A helical minibinder against a DjlA N-terminal domain protein

The surface covered by the binder is mostly helical, with a cluster of aromatic side chains bordered by charged, largely acidic ones. It belongs to a co-chaperone DjlA N-terminal domain-containing protein from Bacteroidota, of which this sequence may be a single domain.

Target: MDYQEFFIETGRLFYAVAMADGEVQPSEQSLILDIIRRNLKELESSSDAFGTANAYYTEFEMERLIDFKVEPIEAFNSFVDFATENLSDISPELRLQLLQMAENVAESWNGVEHSEHDLLERLKKTLGVK

Starting binder: SREIERIEYYKYIYRDYEMLDILLFILNKYFQSTNPSKKKKYLKQLKDMSKHTIKKMPKHGVDDEFVEDFLEFFQEAIKEIEEEQ

Here is the predicted structure of the unmutated complex.
């Protein structure tokens, strides 16, 4: 599994969950990126296998998705395909971290709407997490 | 104020190198992949990020020639890829 691609696809996951209910205002985009940046730094510090920081892969991919108004479901499905193909390389611990991070992103907007709930349920099934 | 300007300057320099690194990574993934669906995804990502980088490139003048040369390389690579299709 390429960790750079993992961080890119993680950006697609977070974008999909954040944007599931519609557009996010520019001021809100900065808050989302800060939340994601903090969670990604924790993830990176727990792994010595990388040797370099990869969080900017996630950040630039999210910026691309926002700028080009990529459909949230397209981004989400891309992550699902990647995770399905690479599931054996994603540790149970990392799967739980990804779910927690996605839930944190979804909850940042005053609770989880119906659309976000459906995506989080699909994420659980994809990662094999209850 | 002067310290804030230095911080903003370094942010632009690092951001340019990070963008070039990502563009190179995606280009390599495109050529390494044999899956047509994945190649289509990488090409779209490469084109979008290349356009995004051009719009966001520093208007601050430090090593613009170096960054512009790399962007020309990626633009030519994208053009050649599209001509193969």
């Amino acid at each position: 599994m390429d960790y750079q691609e993992f961080f890119i696809e993680t950006g697609r996951l977070f974008y999909a969950v954040a944007m599931a209910d519609g557009e996010v205002q520019p001021s809100e985009q900065s808050l989302i990126l800060d939340i994601i940046r903090r969670n990604l730094k924790e993830l990176e510090s727990s792994s010595d296998a990388f040797g370099t920081a990869n969080a900017y892969y996630t950040e630039f991919e999210m910026e691309r998705l926002i700028d080009f108004k990529v459909e949230p479901i397209e981004a989400f499905n891309s992550f699902v395909d990647f995770a399905t193909e690479n599931l054996s390389d994603i540790s149970p611990e990392l799967r739980l971290q990804l779910l927690q991070m996605a839930e944190n992103v979804a909850e940042s907007w005053n609770g989880v709407e119906h659309s976000e709930h459906d995506l989080l349920e699909r994420l659980k099934k994809t990662l094999g997490v209850k | 104020s002067r310290e804030i300007e230095r911080i903003e300057y370094y942010k632009y320099i690092y951001r340019d190198y990070e963008m070039l690194d990502i563009l190179l990574f995606i280009l390599n993934k495109y050529f390494q992949s044999t899956n047509p669906s994945k190649k289509k995804k990488y090409l779209k990502q490469l084109k979008d990020m290349s356009k995004h980088t051009i719009k966001k490139m520093p208007k601050h003048g430090v090593d613009d020639e170096f960054v512009e040369d790399f962007l020309e390389f990626f633009q030519e690579a994208i053009k050649e890829i599209e001509e193969e299709q």

The binder has 85 residues. Its first helix lies across the target's Tyr56, Tyr57 and Phe60 and extends toward Ile8, while its second passes the target's Glu61, Arg64, Asp67 and Phe68. All structures and outcomes here are a model's predictions, and none comes from an experiment. Each mutant is made from, and compared with, the best binder so far, called the incumbent.

Mutant 1. With glycine in place of Glu18 and asparagine in place of Asp48, the binder is far less likely to bind, by the model. Glu18 normally rests on the target's Tyr56 and Phe60, while Asp48 forms a salt bridge with target Arg64 and touches Phe68. Glycine removes a side chain and tends to loosen a helix, and asparagine removes a charge. Either could matter, but the mutant has no reliable pose to examine.

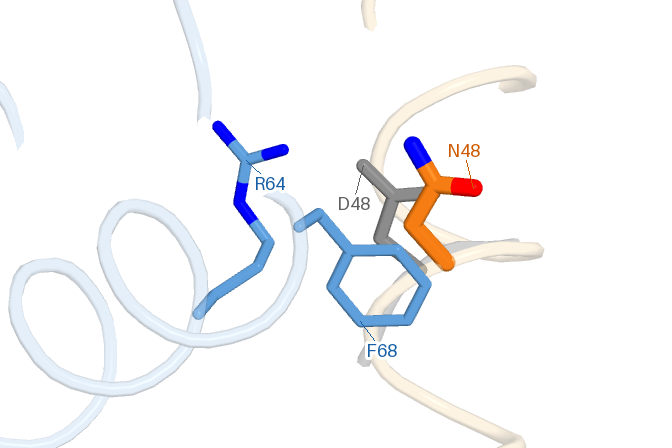
Asparagine in place of Asp48, laid onto the earlier pose near target Arg64 and Phe68, with the old side chain gray, the new one orange and target residues blue. The close-ups each come from a single predicted structure, whose polar contacts are dashed; the discussion ignores those that don't recur across predictions.

Mutant 2. Phenylalanine in place of Ile22 and histidine in place of Tyr42 make binding more likely, by the model. Like the isoleucine, the new ring lies against the target's Tyr57 and Phe60, but it exchanges Tyr56 for Glu61. His42 gives up the tyrosine's hydrogen bond to target Glu5 and only grazes that residue. A good fit among aromatic neighbors is a plausible explanation, though the two mutations are not separated. Both pass into the new incumbent.

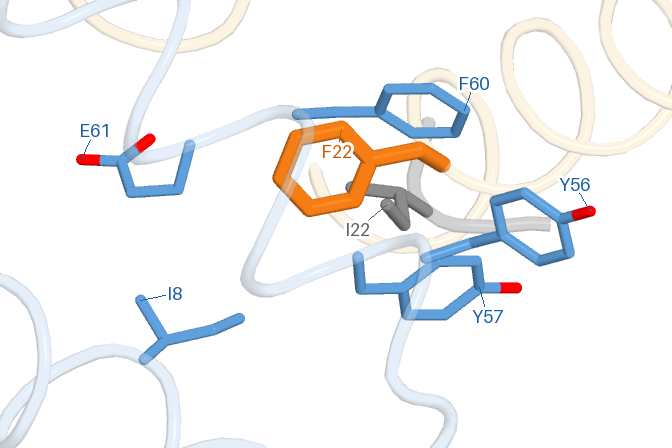
Phenylalanine in place of Ile22, with target Ile8, Tyr56, Tyr57, Phe60 and Glu61.

Mutant 3. The model finds binding less likely with asparagine in place of Arg15 and glutamate in place of Lys29. The short asparagine loses the salt bridge to target Glu63 and most of the contact with Phe60. Lys29 pairs with the target's Asp2 and Glu5, whereas glutamate forfeits both bridges and sets a negative charge beside Asp2. Lost packing and charge repulsion may each contribute.

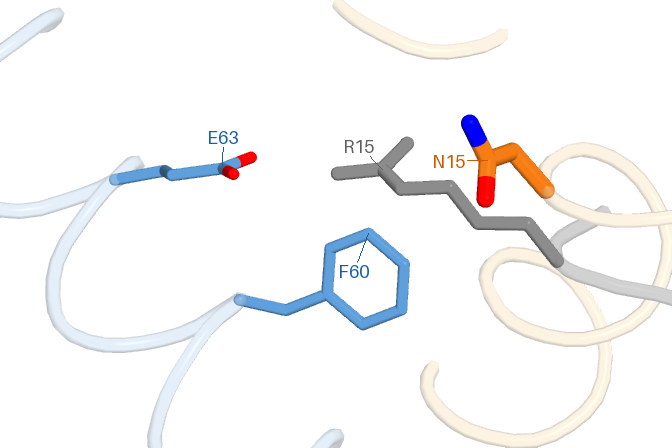
Asparagine in place of Arg15, with target Phe60 and Glu63.

Mutant 4. Phenylalanine in place of Met19, together with leucine in place of Lys44, lowers the predicted likelihood of binding. The ring meets target Phe60 as the methionine does, and leucine removes a positive charge from beside target Arg64, so neither looks harmful locally. The binder's Arg15, however, loses hold of the target's Phe60 and Glu63, perhaps because the rigid ring disturbs its surroundings.

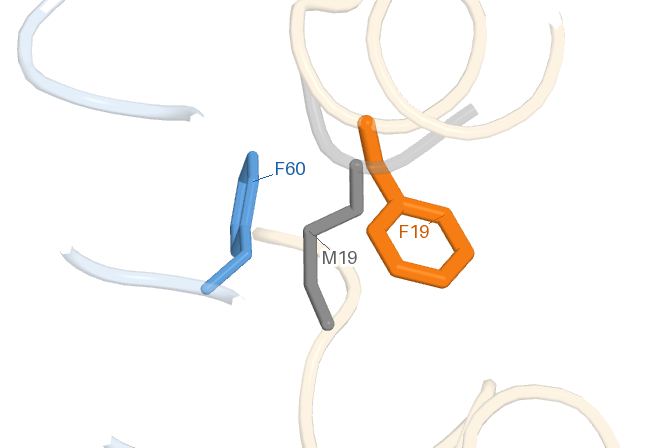
Phenylalanine in place of Met19, with target Phe60.

Mutant 5. Given histidine in place of Phe22 and tryptophan in place of Lys41, the binder becomes much less likely to bind in the model. No dependable pose emerges. In the incumbent, Phe22 sits against the target's aromatic cluster, and Lys41 makes a salt bridge to target Glu9 and a hydrogen bond to Ser78. The mutations may be mismatched to both sites, putting a polar ring in oily surroundings and a bulky, uncharged one in polar surroundings.

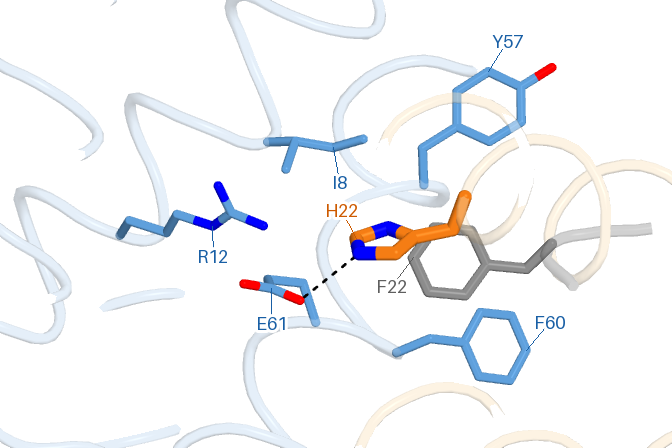
Histidine in place of Phe22, with target Ile8, Arg12, Tyr57, Phe60 and Glu61.

Mutant 6. Glutamine in place of Glu18 and tyrosine in place of Gln45 leave the binder less likely to bind, by the model. Gln18 stays on the target's Tyr56 and Phe60 but loses a hydrogen bond to Asn54. Tyr45 retains the hydrogen bond to target Glu61 and adds packing against Ile8. Meanwhile the binder's Phe22 parts from Glu61, and its Lys38 from target Glu85, so the larger side chain may gain contacts at the expense of others.

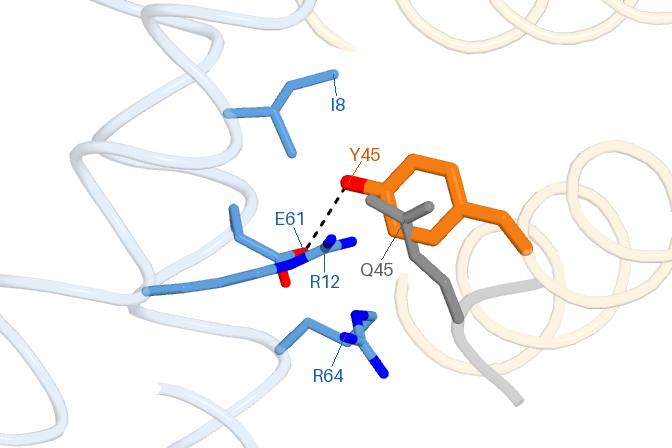
Tyrosine in place of Gln45, with target Ile8, Arg12, Glu61 and Arg64.

Mutant 7. Binding is predicted to be far less likely with methionine in place of Phe25 and tryptophan in place of Met49. Met25 keeps the target's Gln4 and Tyr57 but no longer reaches Ile8. Trp49 leaves target Arg64 and spreads over Ile8, Tyr57, Phe60 and Glu61. The whole pose shifts, and the binder's Arg15 loses its partners. The tryptophan may be too large to fit without displacing the helices.

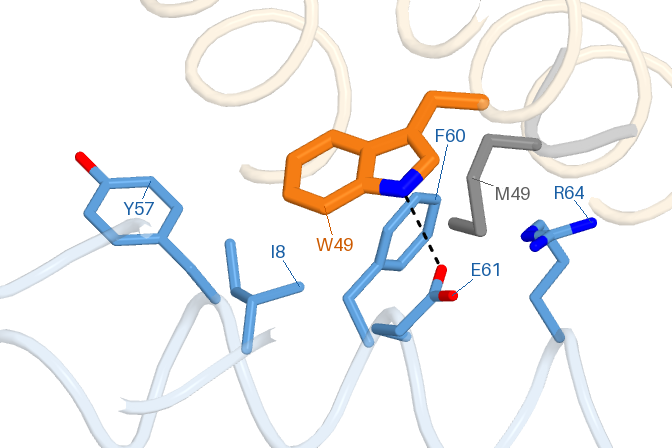
Tryptophan in place of Met49, with target Ile8, Tyr57, Phe60, Glu61 and Arg64.

Mutant 8. With histidine in place of Arg15 and leucine in place of Glu18, the binder is about as likely to bind as the incumbent, by the model. The salt bridge to target Glu63 and the hydrogen bond to Asn54 disappear, yet His15 still covers Phe60, and Leu18 covers Tyr56 and Phe60. Shielding these rings may matter more than either polar link. The incumbent is retained.

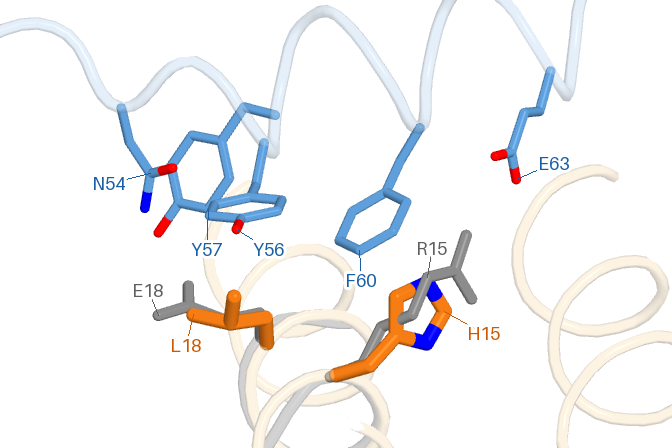
Leucine in place of Glu18 and histidine in place of Arg15, with target Asn54, Tyr56, Tyr57, Phe60 and Glu63.

Mutant 9. Glutamate in place of Arg15 and isoleucine in place of Asp21 leave the predicted likelihood of binding essentially unchanged. Glu15 brings a like charge near target Glu63 but lies against Tyr56 and Phe60, while Ile21 only brushes Tyr57, on which the aspartate rests. Tolerance of a reversed charge suggests that position 15 contributes mainly by packing, which the asparagine of mutant 3 scarcely supplies. Neither mutation is kept.

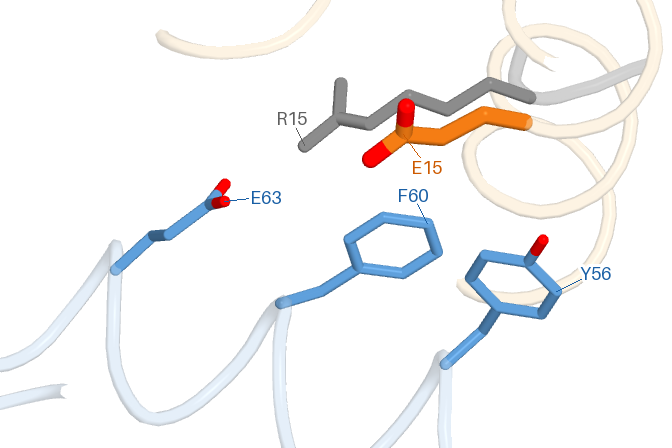
Glutamate in place of Arg15, with target Tyr56, Phe60 and Glu63.

Mutant 10. Combining glutamine in place of Glu18 with asparagine in place of Asp48 makes binding far less likely, by the model. Gln18 again keeps its aromatic contacts and loses target Asn54. Asn48 still touches target Arg64, but without the salt bridge or the contact with Phe68. Since mutant 8 tolerates losing the Asn54 bond, suspicion falls more heavily on position 48.

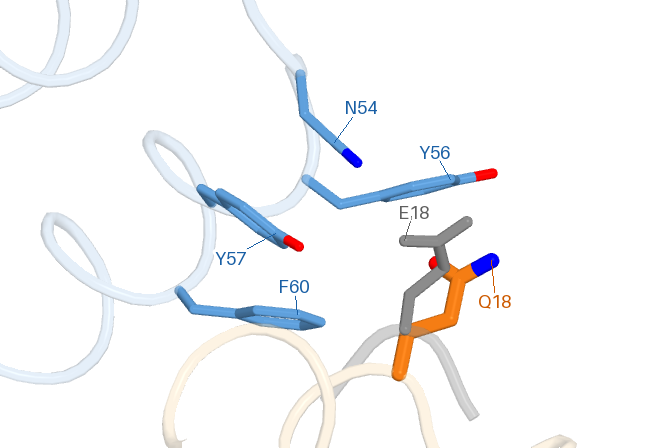
Glutamine in place of Glu18, with target Asn54, Tyr56, Tyr57 and Phe60.

Mutant 11. Arginine in place of Lys41 and tyrosine in place of His52 give a binder that is more likely to bind, by the model. Arg41 trades a salt bridge with target Glu9 for one with Asp81 and is no longer close to the positive Arg12. His52 hydrogen-bonds to the target's Glu63 and Asp67; tyrosine keeps the first bond and lays its larger ring against Glu63, Asp67 and Phe68. The binder's Lys55 also gains a salt bridge to Asp67. Better charge placement and broader packing may both help, and this mutant becomes the incumbent.

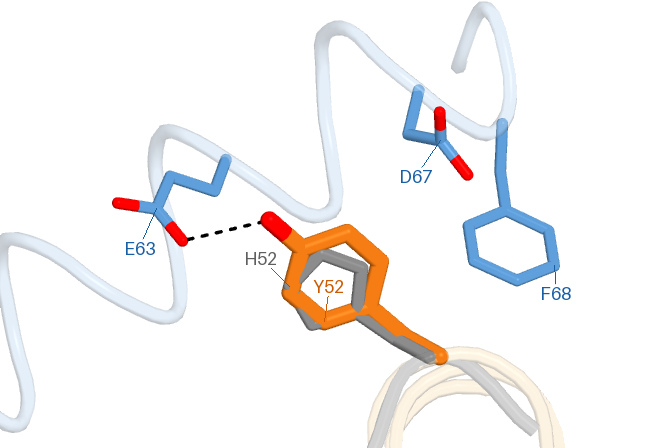
Tyrosine in place of His52, with target Glu63, Asp67 and Phe68.

Mutant 12. The predicted chance of binding falls with asparagine in place of Asp48 and tyrosine in place of Lys55. Salt bridges to the target's Arg64 and Asp67 are both lost. Tyr55 picks up target Phe68 as Asn48 releases it, but this ring contact apparently does not repay the loss of two charge pairs.

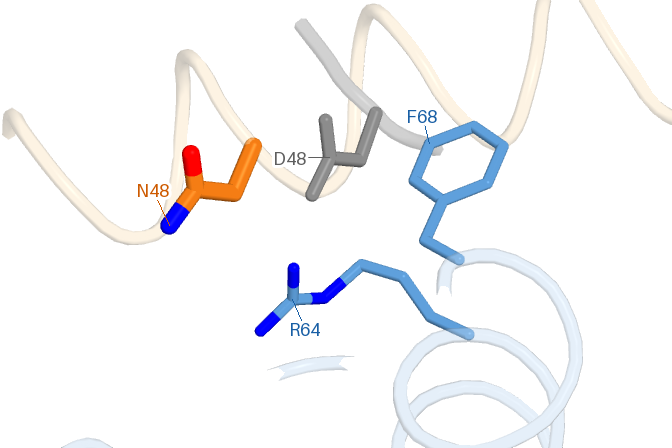
Asparagine in place of Asp48, with target Arg64 and Phe68.

Mutant 13. With aspartate in place of Phe25 and asparagine in place of Asp48, the model rates binding as much less likely. Asp25 touches only target Tyr57, abandoning Gln4 and Ile8, and Asn48 again lacks the bridge to Arg64. The drop exceeds that of mutant 12, which shares Asn48, consistent with an added cost for putting a small, charged side chain on a hydrophobic patch.

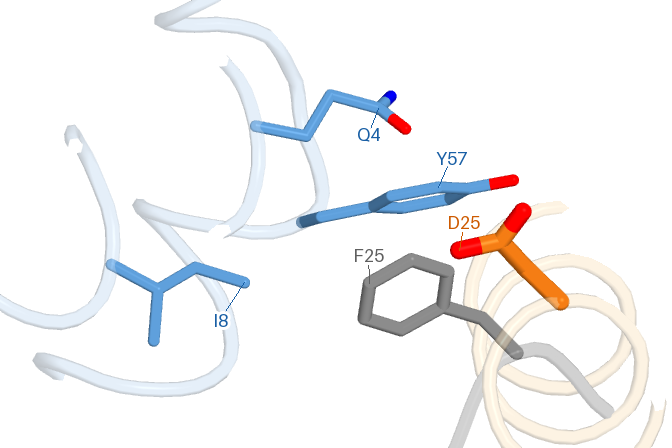
Aspartate in place of Phe25, with target Gln4, Ile8 and Tyr57.

Mutant 14. Isoleucine in place of Met19 and tyrosine in place of Lys55 yield a mutant less likely to bind, by the model. Ile19 preserves contact with target Phe60, while Tyr55 again exchanges the Asp67 bridge for Phe68. The binder's Phe22 and Phe25 also slip from the target's Glu61 and Ile8, respectively. Asp48 is unchanged here, so the lost Lys55 bridge may carry its own cost, although the branched isoleucine could also be responsible.

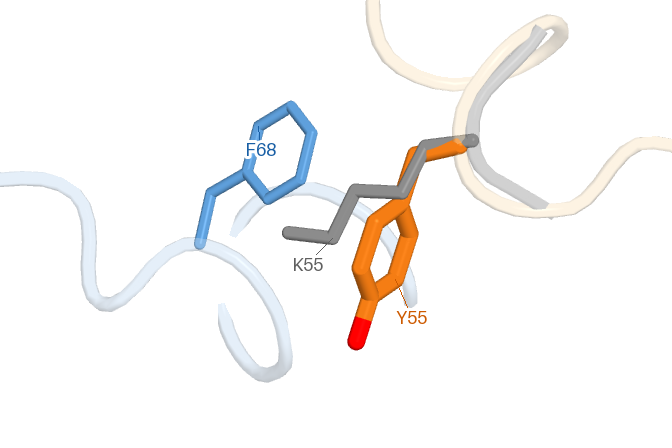
Tyrosine in place of Lys55 near target Phe68, with the old binder laid onto the new pose.

Mutant 15. Predicted binding becomes far less likely with valine in place of Gln45 and tyrosine in place of Asp48. The model cannot place this mutant with confidence. Valine cannot reproduce the glutamine's hydrogen bond to target Glu61, and tyrosine offers Arg64 bulk but no negative charge. The pair probably dismantles the polar contacts in the middle of the second helix.

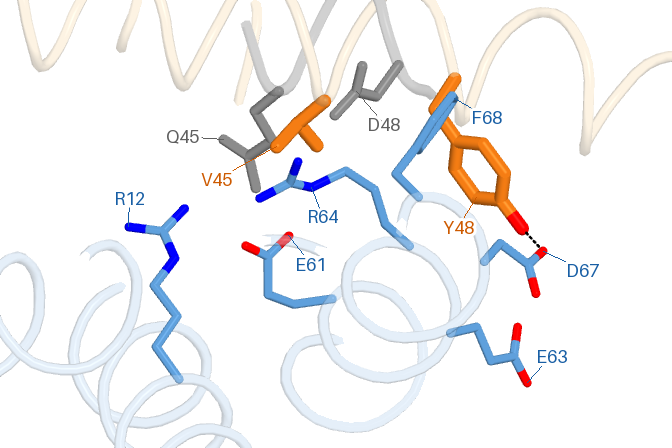
Tyrosine in place of Asp48 and valine in place of Gln45, with target Arg12, Glu61, Glu63, Arg64, Asp67 and Phe68.

Mutant 16. Methionine in place of Phe22 and serine in place of Tyr52 reduce the likelihood of binding, by the model. Met22 holds the target's Tyr57 and Phe60 but not Glu61. Ser52 loses target Glu63 and Asp67 and hardly reaches Phe68, and the bridge from the binder's Lys55 to Asp67 goes too. The result fits a preference for large rings at these positions, without showing which matters more.

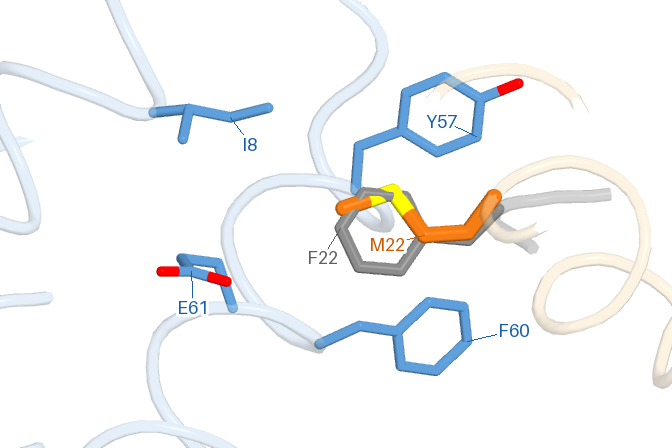
Methionine in place of Phe22, with target Ile8, Tyr57, Phe60 and Glu61.

Mutant 17. Carrying asparagine in place of Asp48 and phenylalanine in place of Lys55, the binder is less likely to bind in the model. As in mutant 12, the bridges to the target's Arg64 and Asp67 vanish and the new ring settles on Phe68. The similar outcome suggests that the ring's hydroxyl group makes little difference and that the missing charges are the likelier problem.

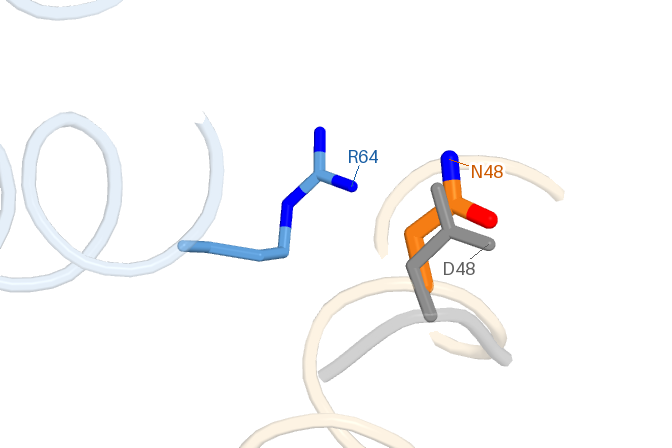
Asparagine in place of Asp48 near target Arg64, with the old binder laid onto the new pose.

The best design overall is mutant 11, which differs from the start by Phe22, Arg41, His42 and Tyr52. By the model, it is more likely to bind than the starting binder, and its interface is predicted with confidence.

Final binder: SREIERIEYYKYIYRDYEMLDFLLFILNKYFQSTNPSKKKRHLKQLKDMSKYTIKKMPKHGVDDEFVEDFLEFFQEAIKEIEEEQ

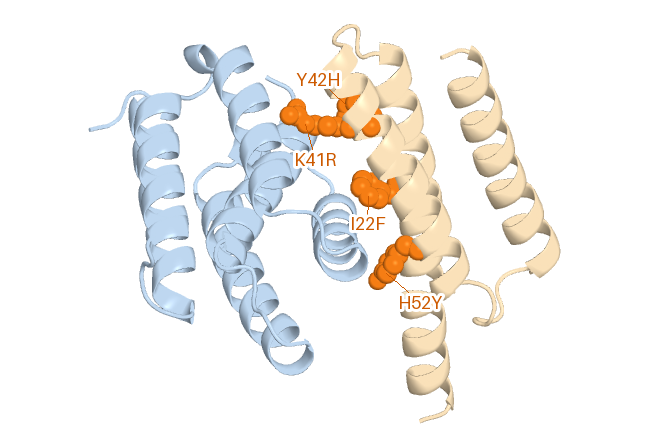
The final complex, with the target pale blue, the binder pale orange and side chains that differ from the start shown as orange spheres.

Because the mutations come in pairs, the preferences of single positions remain inferences. On the binder's first helix, the predictions favor phenylalanines at 22 and 25, covering the target's Tyr57, Phe60 and Ile8, with methionine at 19 and lysine at 29 facing the target's Asp2 and Glu5. Binder positions 15 and 18 accept varied chemistry, though continued packing on the aromatic cluster does not guarantee a good outcome.

On the second helix, the predictions favor aspartate at 48 opposite target Arg64; every mutant that replaces it fares worse. They also favor arginine at 41 toward target Asp81, glutamine at 45 toward Glu61, tyrosine at 52 over Glu63, Asp67 and Phe68, and lysine at 55 toward Asp67. They disfavor polar side chains at binder positions 22 and 25, extra bulk at 45 and 49, and rings that gain a contact by sacrificing the charge at 55.